Reshaping a minibinder for a Nocardioides acetyltransferase

The target is a putative acetyltransferase from Nocardioides.

Target sequence: MTALVDPDTARWQSWAAMVEDFGGTTEMHGSGHWFLEGDPVPTEAGCAAFVLMTELTAPGDLDGTRVPSSYFWITDGDGGPDDEVVGFLNLRHVLNDFLLEEGGHIGYSIRPAARRRGHASAALALAVAAAARLGIDRVLVTCEDDNDASRRTIEANGGVLEDVRNGKRRYWIATA

Starting minibinder sequence: SGLSGEELERERRRAEAITKEVLKVAIRIFNSFNLTPEEQEEFVKQVIRIIFRVVFPDGDMEALDRLLN

This is the structural model for those sequences.
């Protein structure tokens, strides 16, 4: 079972274990980690700071460099308070030039120990439903041209390839 | 409820750690955005809300919001 939940310091023990499992920020797509100085600190205090970062950056900025977005954590379960946190997902509400070219509407990642259990595909489907509730008619989702796992995930969710730009496959998924 | 001296000191250190880490991130975000004065005020209120929510999970958030507004 897979759910999207709001970032929440009450889940900090599972979040900390996930952060340690990632082993750095290189694969933490959709997390919002870029405002941290270095790696996330795997403590309650570090989680509080991480949650603050997502809450304060979600509205975006006036110059459009950072667009409005929704941050989620991905759980193994139906979103109960004790469910394991297995990943990150960020849903951008609009596309700036970079997002239209490369980043897309949805970025996500699954912690190494929880991969290959269908969480990425289920999380993407839930994010598409969330986009529909925001009135977004179709979402752009991208992956590296050589990333077979991401290609399969996107295509299983109804992704239709538009083109390849800068080594990225660009897919549109209808939200209705 | 009355906390022992050890429990009170542990909670104080926890609150300090949370506040320190949250403020580090808050300062980076504040310096990265071009906020209007109104946005700056709301930013500070939101930082206070997050610290309060984490430090006092049973705290009265409605009372805090009344104080902040």
């Amino acid at each position: 079972m897979t759910a999207l939940v709001d970032p929440d310091t009450a889940r900090w023990q599972s979040w900390a274990a996930m952060v340690e499992d990632f082993g750095g920020t290189t694969e933490m797509h959709g997390s919002g980690h870029w405002f941290l100085e270095g790696d996330p600190v795997p403590t309650e205090a570090g989680c509080a700071a991480f949650v603050l970062m997502t809450e304060l950056t979600a509205p975006g900025d006036l110059d459009g460099t950072r667009v409005p977005s929704s941050y989620f954590w991905i759980t193994d379960g139906d979103g109960g308070p004790d469910d394991e946190v297995v990943g990150f997902l960020n849903l951008r509400h609009v596309l700036n030039d970079f997002l239209l070219e490369e980043g897309g509407h949805i970025g996500y990642s699954i912690r190494p120990a929880a991969r290959r259990r269908g969480h990425a595909s289920a999380a993407l489907a839930l994010a598409v439903a969330a986009a529909a509730r925001l009135g977004i008619d179709r979402v752009l989702v991208t992956c590296e041209d050589d990333n077979d796992a991401s290609r399969r995930t996107i295509e299983a969710n109804g992704g239709v390839l538009e083109d390849v730009r800068n080594g990225k496959r660009r897919y549109w998924i209808a939200t209705a | 409820s009355g906390l022992s001296g050890e429990e009170l000191e542990r909670e104080r250190r926890r609150a300090e750690a949370i506040t320190k880490e949250v403020l580090k991130v808050a300062i980076r975000i504040f310096n990265s955005f071009n906020l209007t004065p109104e946005e700056q005020e709301e930013f500070v209120k939101q930082v206070i809300r997050i610290i309060f929510r984490v430090v006092f999970p049973d705290g009265d958030m409605e009372a805090l919001d009344r104080l902040l507004n």

All structures and binding outcomes here are computed predictions, and none comes from an experiment.

The first candidate carries Arg14Asn, and its predicted binding is far weaker than that of the starting design, which serves as the reference until something improves on it. Arg14, in the binder's first helix, lies against the target's Glu44 and forms a salt bridge with it. Asparagine is shorter and neutral, so it cannot supply that charge pairing. This may be why the candidate has no reliable placement on the target.

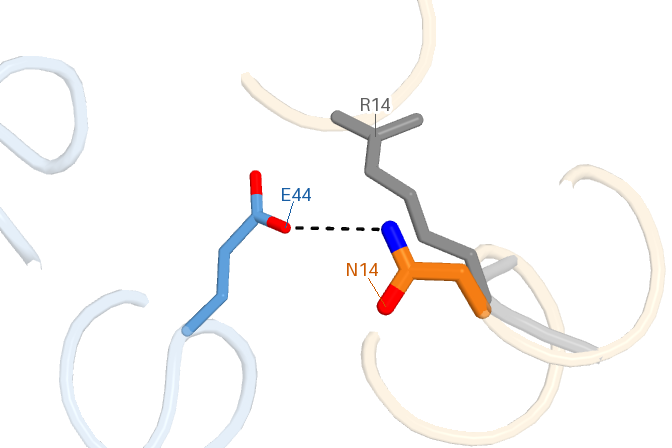
Arg14Asn beside target Glu44, with the old side chain in gray, the new one in orange and the target in blue. Here and below, any dashes link polar atoms that lie close in one sampled model; some don't hold up in repeat predictions, and the text doesn't count them.

Val25Trp, farther along the same helix, has a large negative predicted effect. In the reference, Val25 nestles among the target's Ala49, Leu52 and Met53, whereas the tryptophan version yields no trustworthy complex. Both side chains suit nonpolar surroundings, so the likely trouble is size: a double ring needs much more room than a valine.

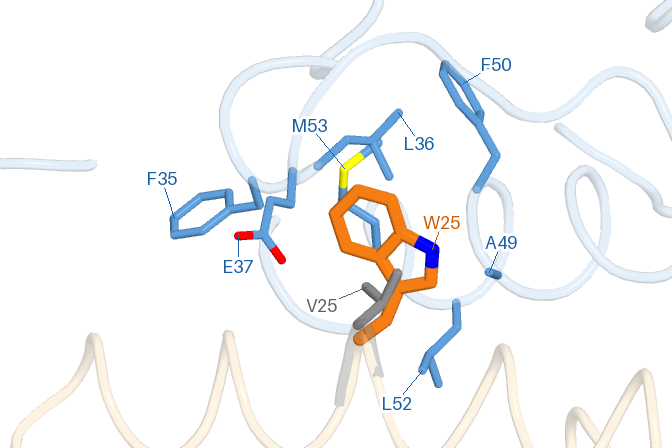
Val25Trp laid onto the reference pose, with target residues including Ala49, Leu52 and Met53.

With Ala17Pro, predicted binding is much weaker. The binder's Ala17 only grazes target Ala45, so there is little direct contact to lose, yet the bound arrangement becomes uncertain. Proline lacks the backbone hydrogen that a helix uses for bonding, and it probably distorts the first helix, which presents many of the contacting side chains.

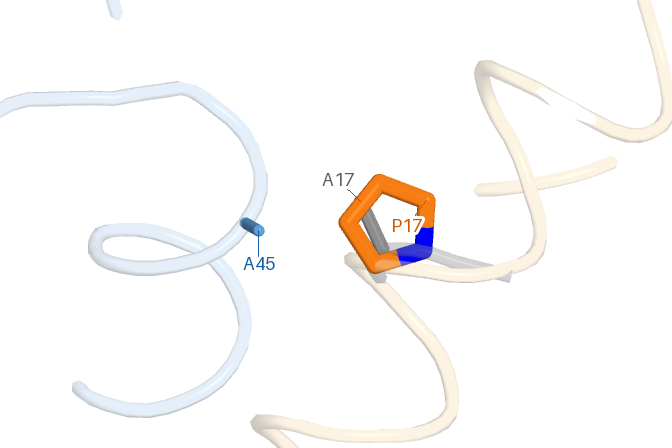
Ala17Pro next to target Ala45.

The next candidate, Ile29Ser, is predicted to bind far more weakly. Ile29 reaches from the first helix to the target's Phe35, Met53, Leu56 and Thr57, a mostly hydrophobic patch. With serine there, no convincing pose emerges. A small polar side chain presumably leaves uncovered the surface that isoleucine shields from water.

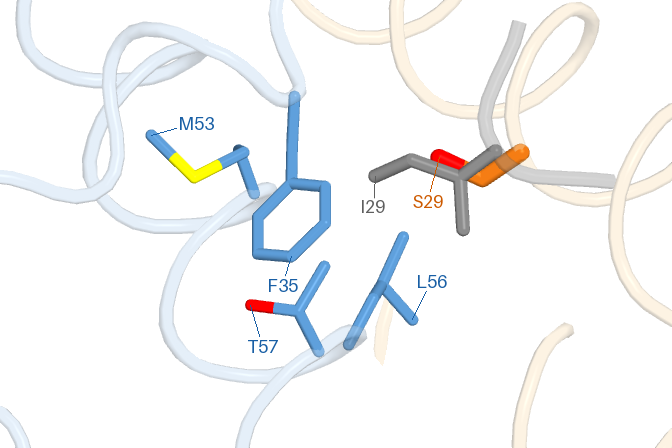
Ile29Ser with target Phe35, Met53, Leu56 and Thr57.

Glu21Arg reverses a charge on the first helix, and the predicted effect is negative. Glu21 rests against target Ala45 without forming a salt bridge to the target. The arginine candidate cannot be placed with confidence, and that modest original contact does not explain why.

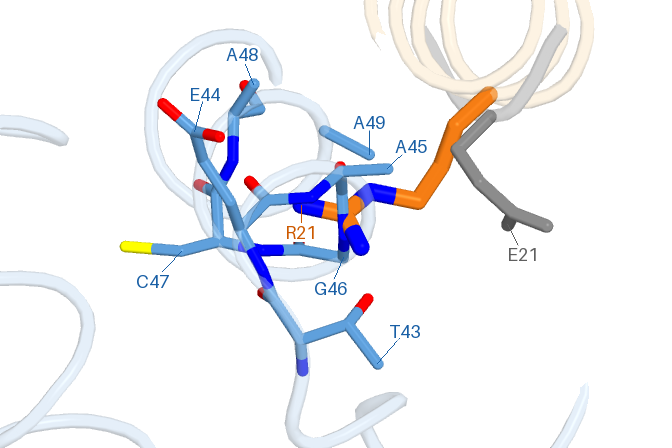
Glu21Arg laid onto the reference pose, alongside the target stretch from Thr43 to Ala49.

In the binder's second helix, Gln46Arg makes predicted binding much stronger. Both the old and new side chains lean on target Leu56, and elsewhere the binder's Val25 loses touch with target Leu52, so the contacts alone do not account for the gain. One possibility is that a positive charge suits a surface carrying the acidic Glu55, although Arg46 makes no salt bridge to it in the model. This candidate becomes the reference.

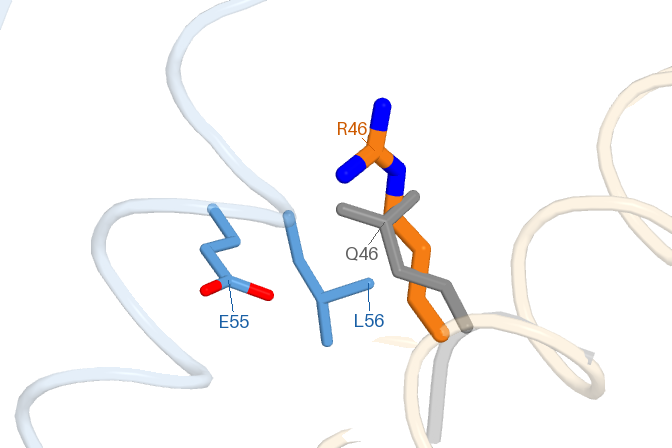
Gln46Arg near target Glu55 and Leu56.

Val54Leu, also in the second helix, weakens predicted binding relative to the new reference. Val54 touches the target's Thr9, Glu44 and Ala48, while leucine keeps Thr9 and Ala48 but loses Glu44. A longer side chain does not necessarily touch more of the target, and the compact valine seems the better fit here.

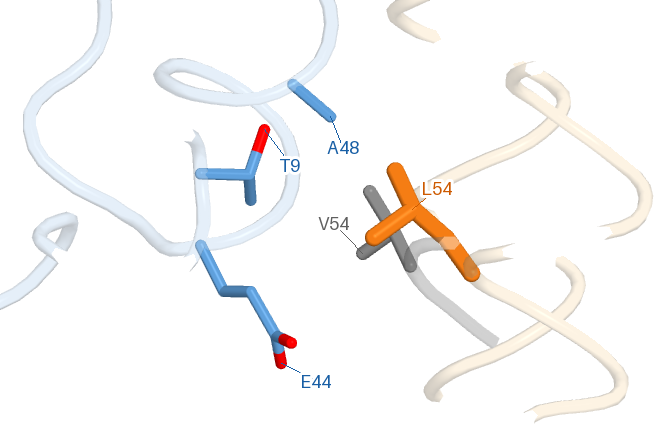
Val54Leu with target Thr9, Glu44 and Ala48.

The predicted effect of Arg46Met is strongly negative. Arg46 lies against target Leu56, and methionine might seem a natural partner for a leucine, but the candidate has no dependable pose. Taken with the glutamine result, this suggests that a long, flexible side chain is not enough and that arginine's charged tip matters. Arg46 stays.

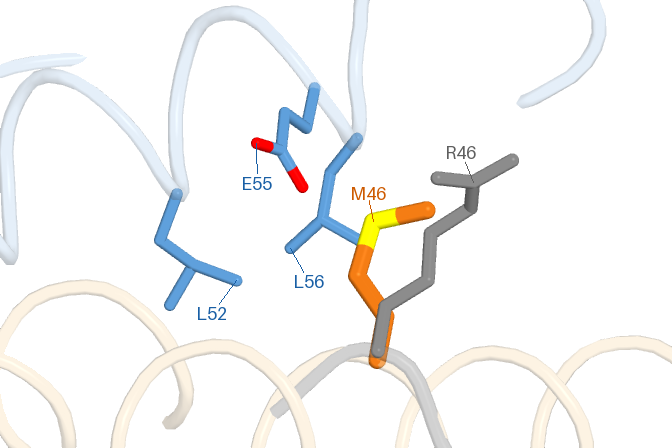
Arg46Met beside target Leu52, Glu55 and Leu56.

Back on the first helix, Arg28Leu leaves predicted binding about the same. Arg28 donates a hydrogen bond to the backbone of target Phe35 and sits against Leu36 and Glu37 in a target loop. Leucine keeps the loop contacts and gives up the hydrogen bond, which suggests that the bond adds little on balance. The swap is not carried forward.

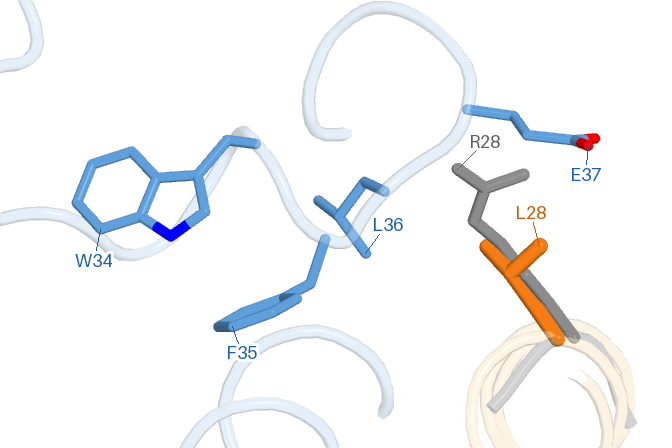
Arg28Leu with target Trp34, Phe35, Leu36 and Glu37.

Ala26Val gives much weaker predicted binding. Either residue at this first-helix position only brushes target Leu52, and the differences appear elsewhere: the binder's Val22 loses target Ala48, and its Val54 loses target Thr9 and Ala48. The added bulk may alter how the binder's helices fit together, showing how a residue with little target contact could still shape the interface.

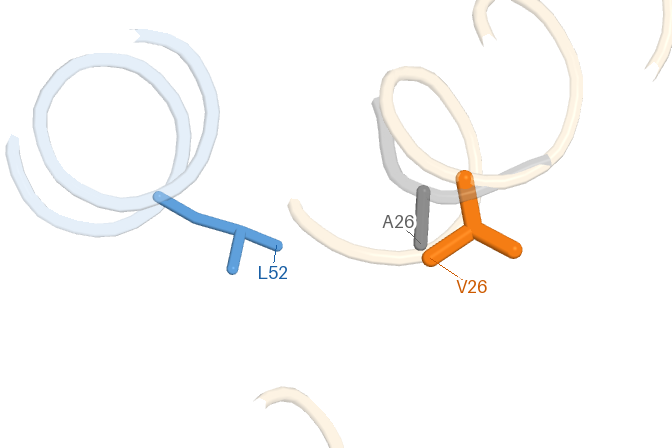
Ala26Val next to target Leu52.

For Arg28Glu, the predicted effect is positive. The glutamate gives up arginine's hydrogen bond to target Phe35 and its contact with Leu36, and it sits against target Glu37, where like charges would ordinarily repel. Meanwhile, the binder's Ile18 gains a contact with target Glu44, and its Val25 loses target Met53. These changes offer no clear explanation for the improvement. Glu28 joins Arg46 in the reference.

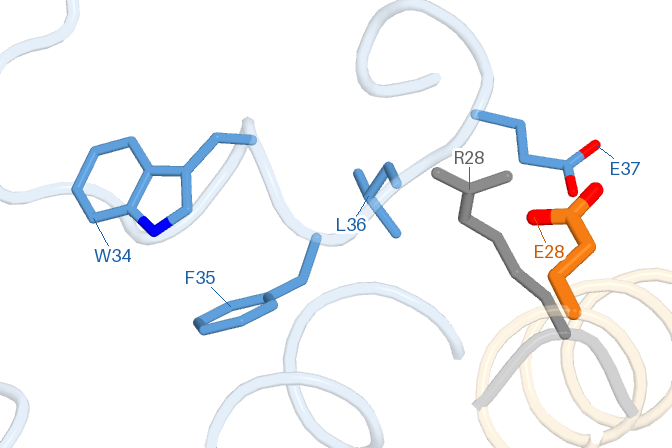
Arg28Glu with target Trp34, Phe35, Leu36 and Glu37.

A candidate with Val22Phe is predicted to bind far more weakly. Val22 faces target Ala48 from the first helix, and with phenylalanine the binder's position on the target is unresolved. A valine opposite an alanine lets two helices approach closely, and a rigid ring probably holds them apart.

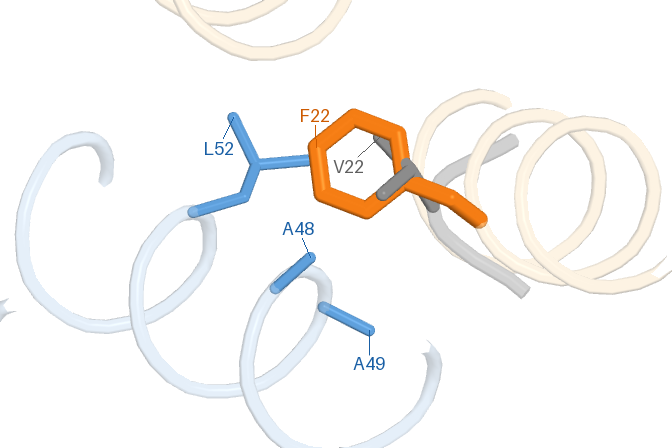
Val22Phe laid onto the reference pose, with target Ala48, Ala49 and Leu52.

Val54Tyr has a large negative predicted effect. Tyrosine keeps valine's contacts with target Thr9 and Ala48, loses Glu44 and adds a hydrogen bond to Thr9. However, the binder shifts: its Ile50 leaves target Ala48 and Val51, and its Arg53 loses a salt bridge to target Glu55. The new bond apparently cannot repay those losses. As with leucine, extra size seems to be a liability at this position.

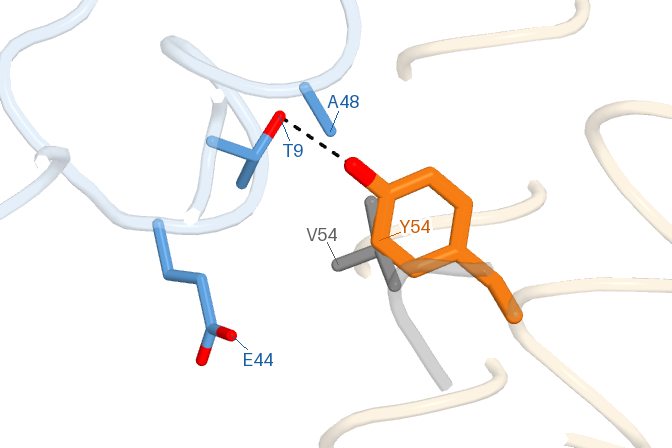
Val54Tyr with target Thr9, Glu44 and Ala48.

One turn away on the second helix, Ile50Phe strengthens predicted binding. Isoleucine meets the target's Ala48, Val51 and Leu52, and phenylalanine keeps them all while extending to Glu55. Elsewhere, the binder's Val22 picks up target Leu52, its Val25 regains target Met53, and its Ser32 forms a hydrogen bond to target Arg66, though its Val54 loses target Glu44 and Ala48. The ring plausibly covers this face of the target helix more fully and helps the first helix settle. Phe50 is added to the reference.

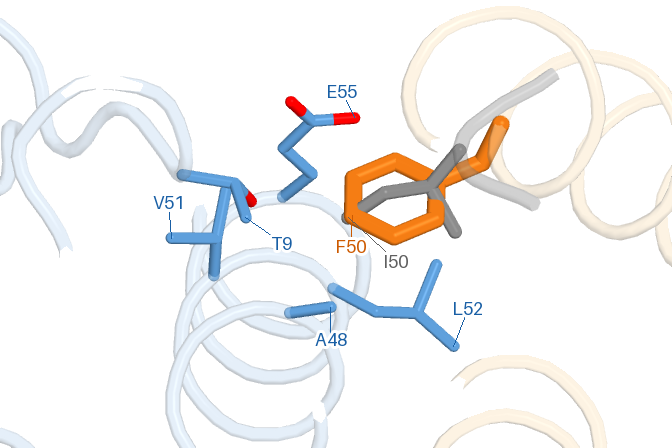
Ile50Phe with target Thr9, Ala48, Val51, Leu52 and Glu55.

Predicted binding is far weaker with Arg14Pro. The swap removes the side chain that forms the salt bridge to target Glu44, and no credible complex results. Proline may also strain the helix, but asparagine fares badly here too, so losing the arginine is the simplest shared explanation.

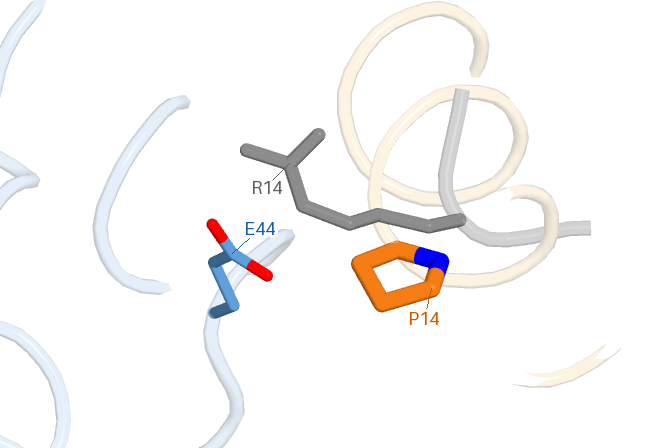
Arg14Pro laid onto the reference pose, beside target Glu44.

Glu28Asn has an essentially neutral predicted effect. Asparagine still touches target Glu37 and removes the pairing of like charges, while the binder's Val25 loses target Leu36 and its Ser32 loses the hydrogen bond to target Arg66. These changes may offset one another, or each may matter little. Either way, position 28 does not appear to need a negative charge. The reference keeps Glu28.

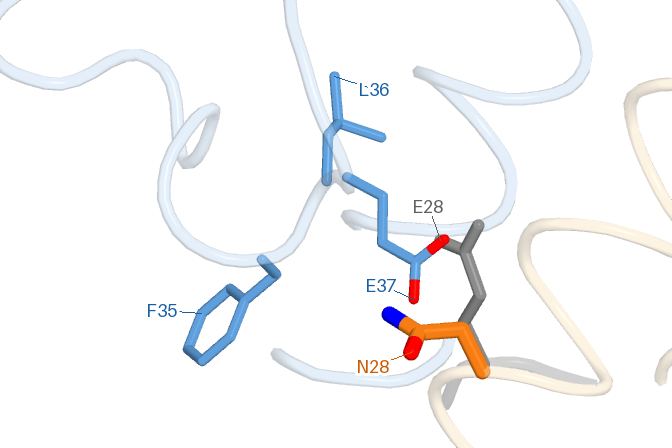
Glu28Asn with target Phe35, Leu36 and Glu37.

The best design overall is Arg28Glu/Gln46Arg/Ile50Phe, with predicted binding far stronger than that of the starting design.

Final sequence: SGLSGEELERERRRAEAITKEVLKVAIEIFNSFNLTPEEQEEFVKRVIRFIFRVVFPDGDMEALDRLLN

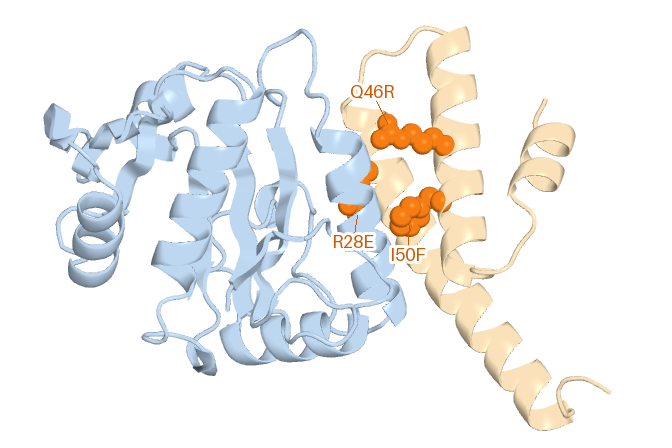
The final complex, with the target in pale blue, the binder in pale orange and the side chains from Arg28Glu/Gln46Arg/Ile50Phe as orange spheres.

For this target, the predictions favor two binder helices that cover the target helix from Glu44 to Thr57 with hydrophobic side chains of well-matched size. On the binder, that means compact valines at 22, 25 and 54, a substantial nonpolar residue such as isoleucine at 29, and phenylalanine at 50. The binder's Ile18, Phe33 and Phe43 extend the modelled contact surface, though no swap tests them.

Around that core, the predictions favor Arg14 paired with target Glu44, Arg46 over target Leu56, and glutamate rather than arginine at binder position 21. The binder's Arg53, also untested, supplies a salt bridge to target Glu55. Binder position 28 is more tolerant, with glutamate preferred to arginine and asparagine doing about as well as glutamate.

The changes to avoid, by these predictions, are proline in the first helix, a small polar residue at 29, loss of the arginine at 14 or 46, and added bulk at 22, 25, 26 or 54, even when the larger side chain offers a new hydrogen bond.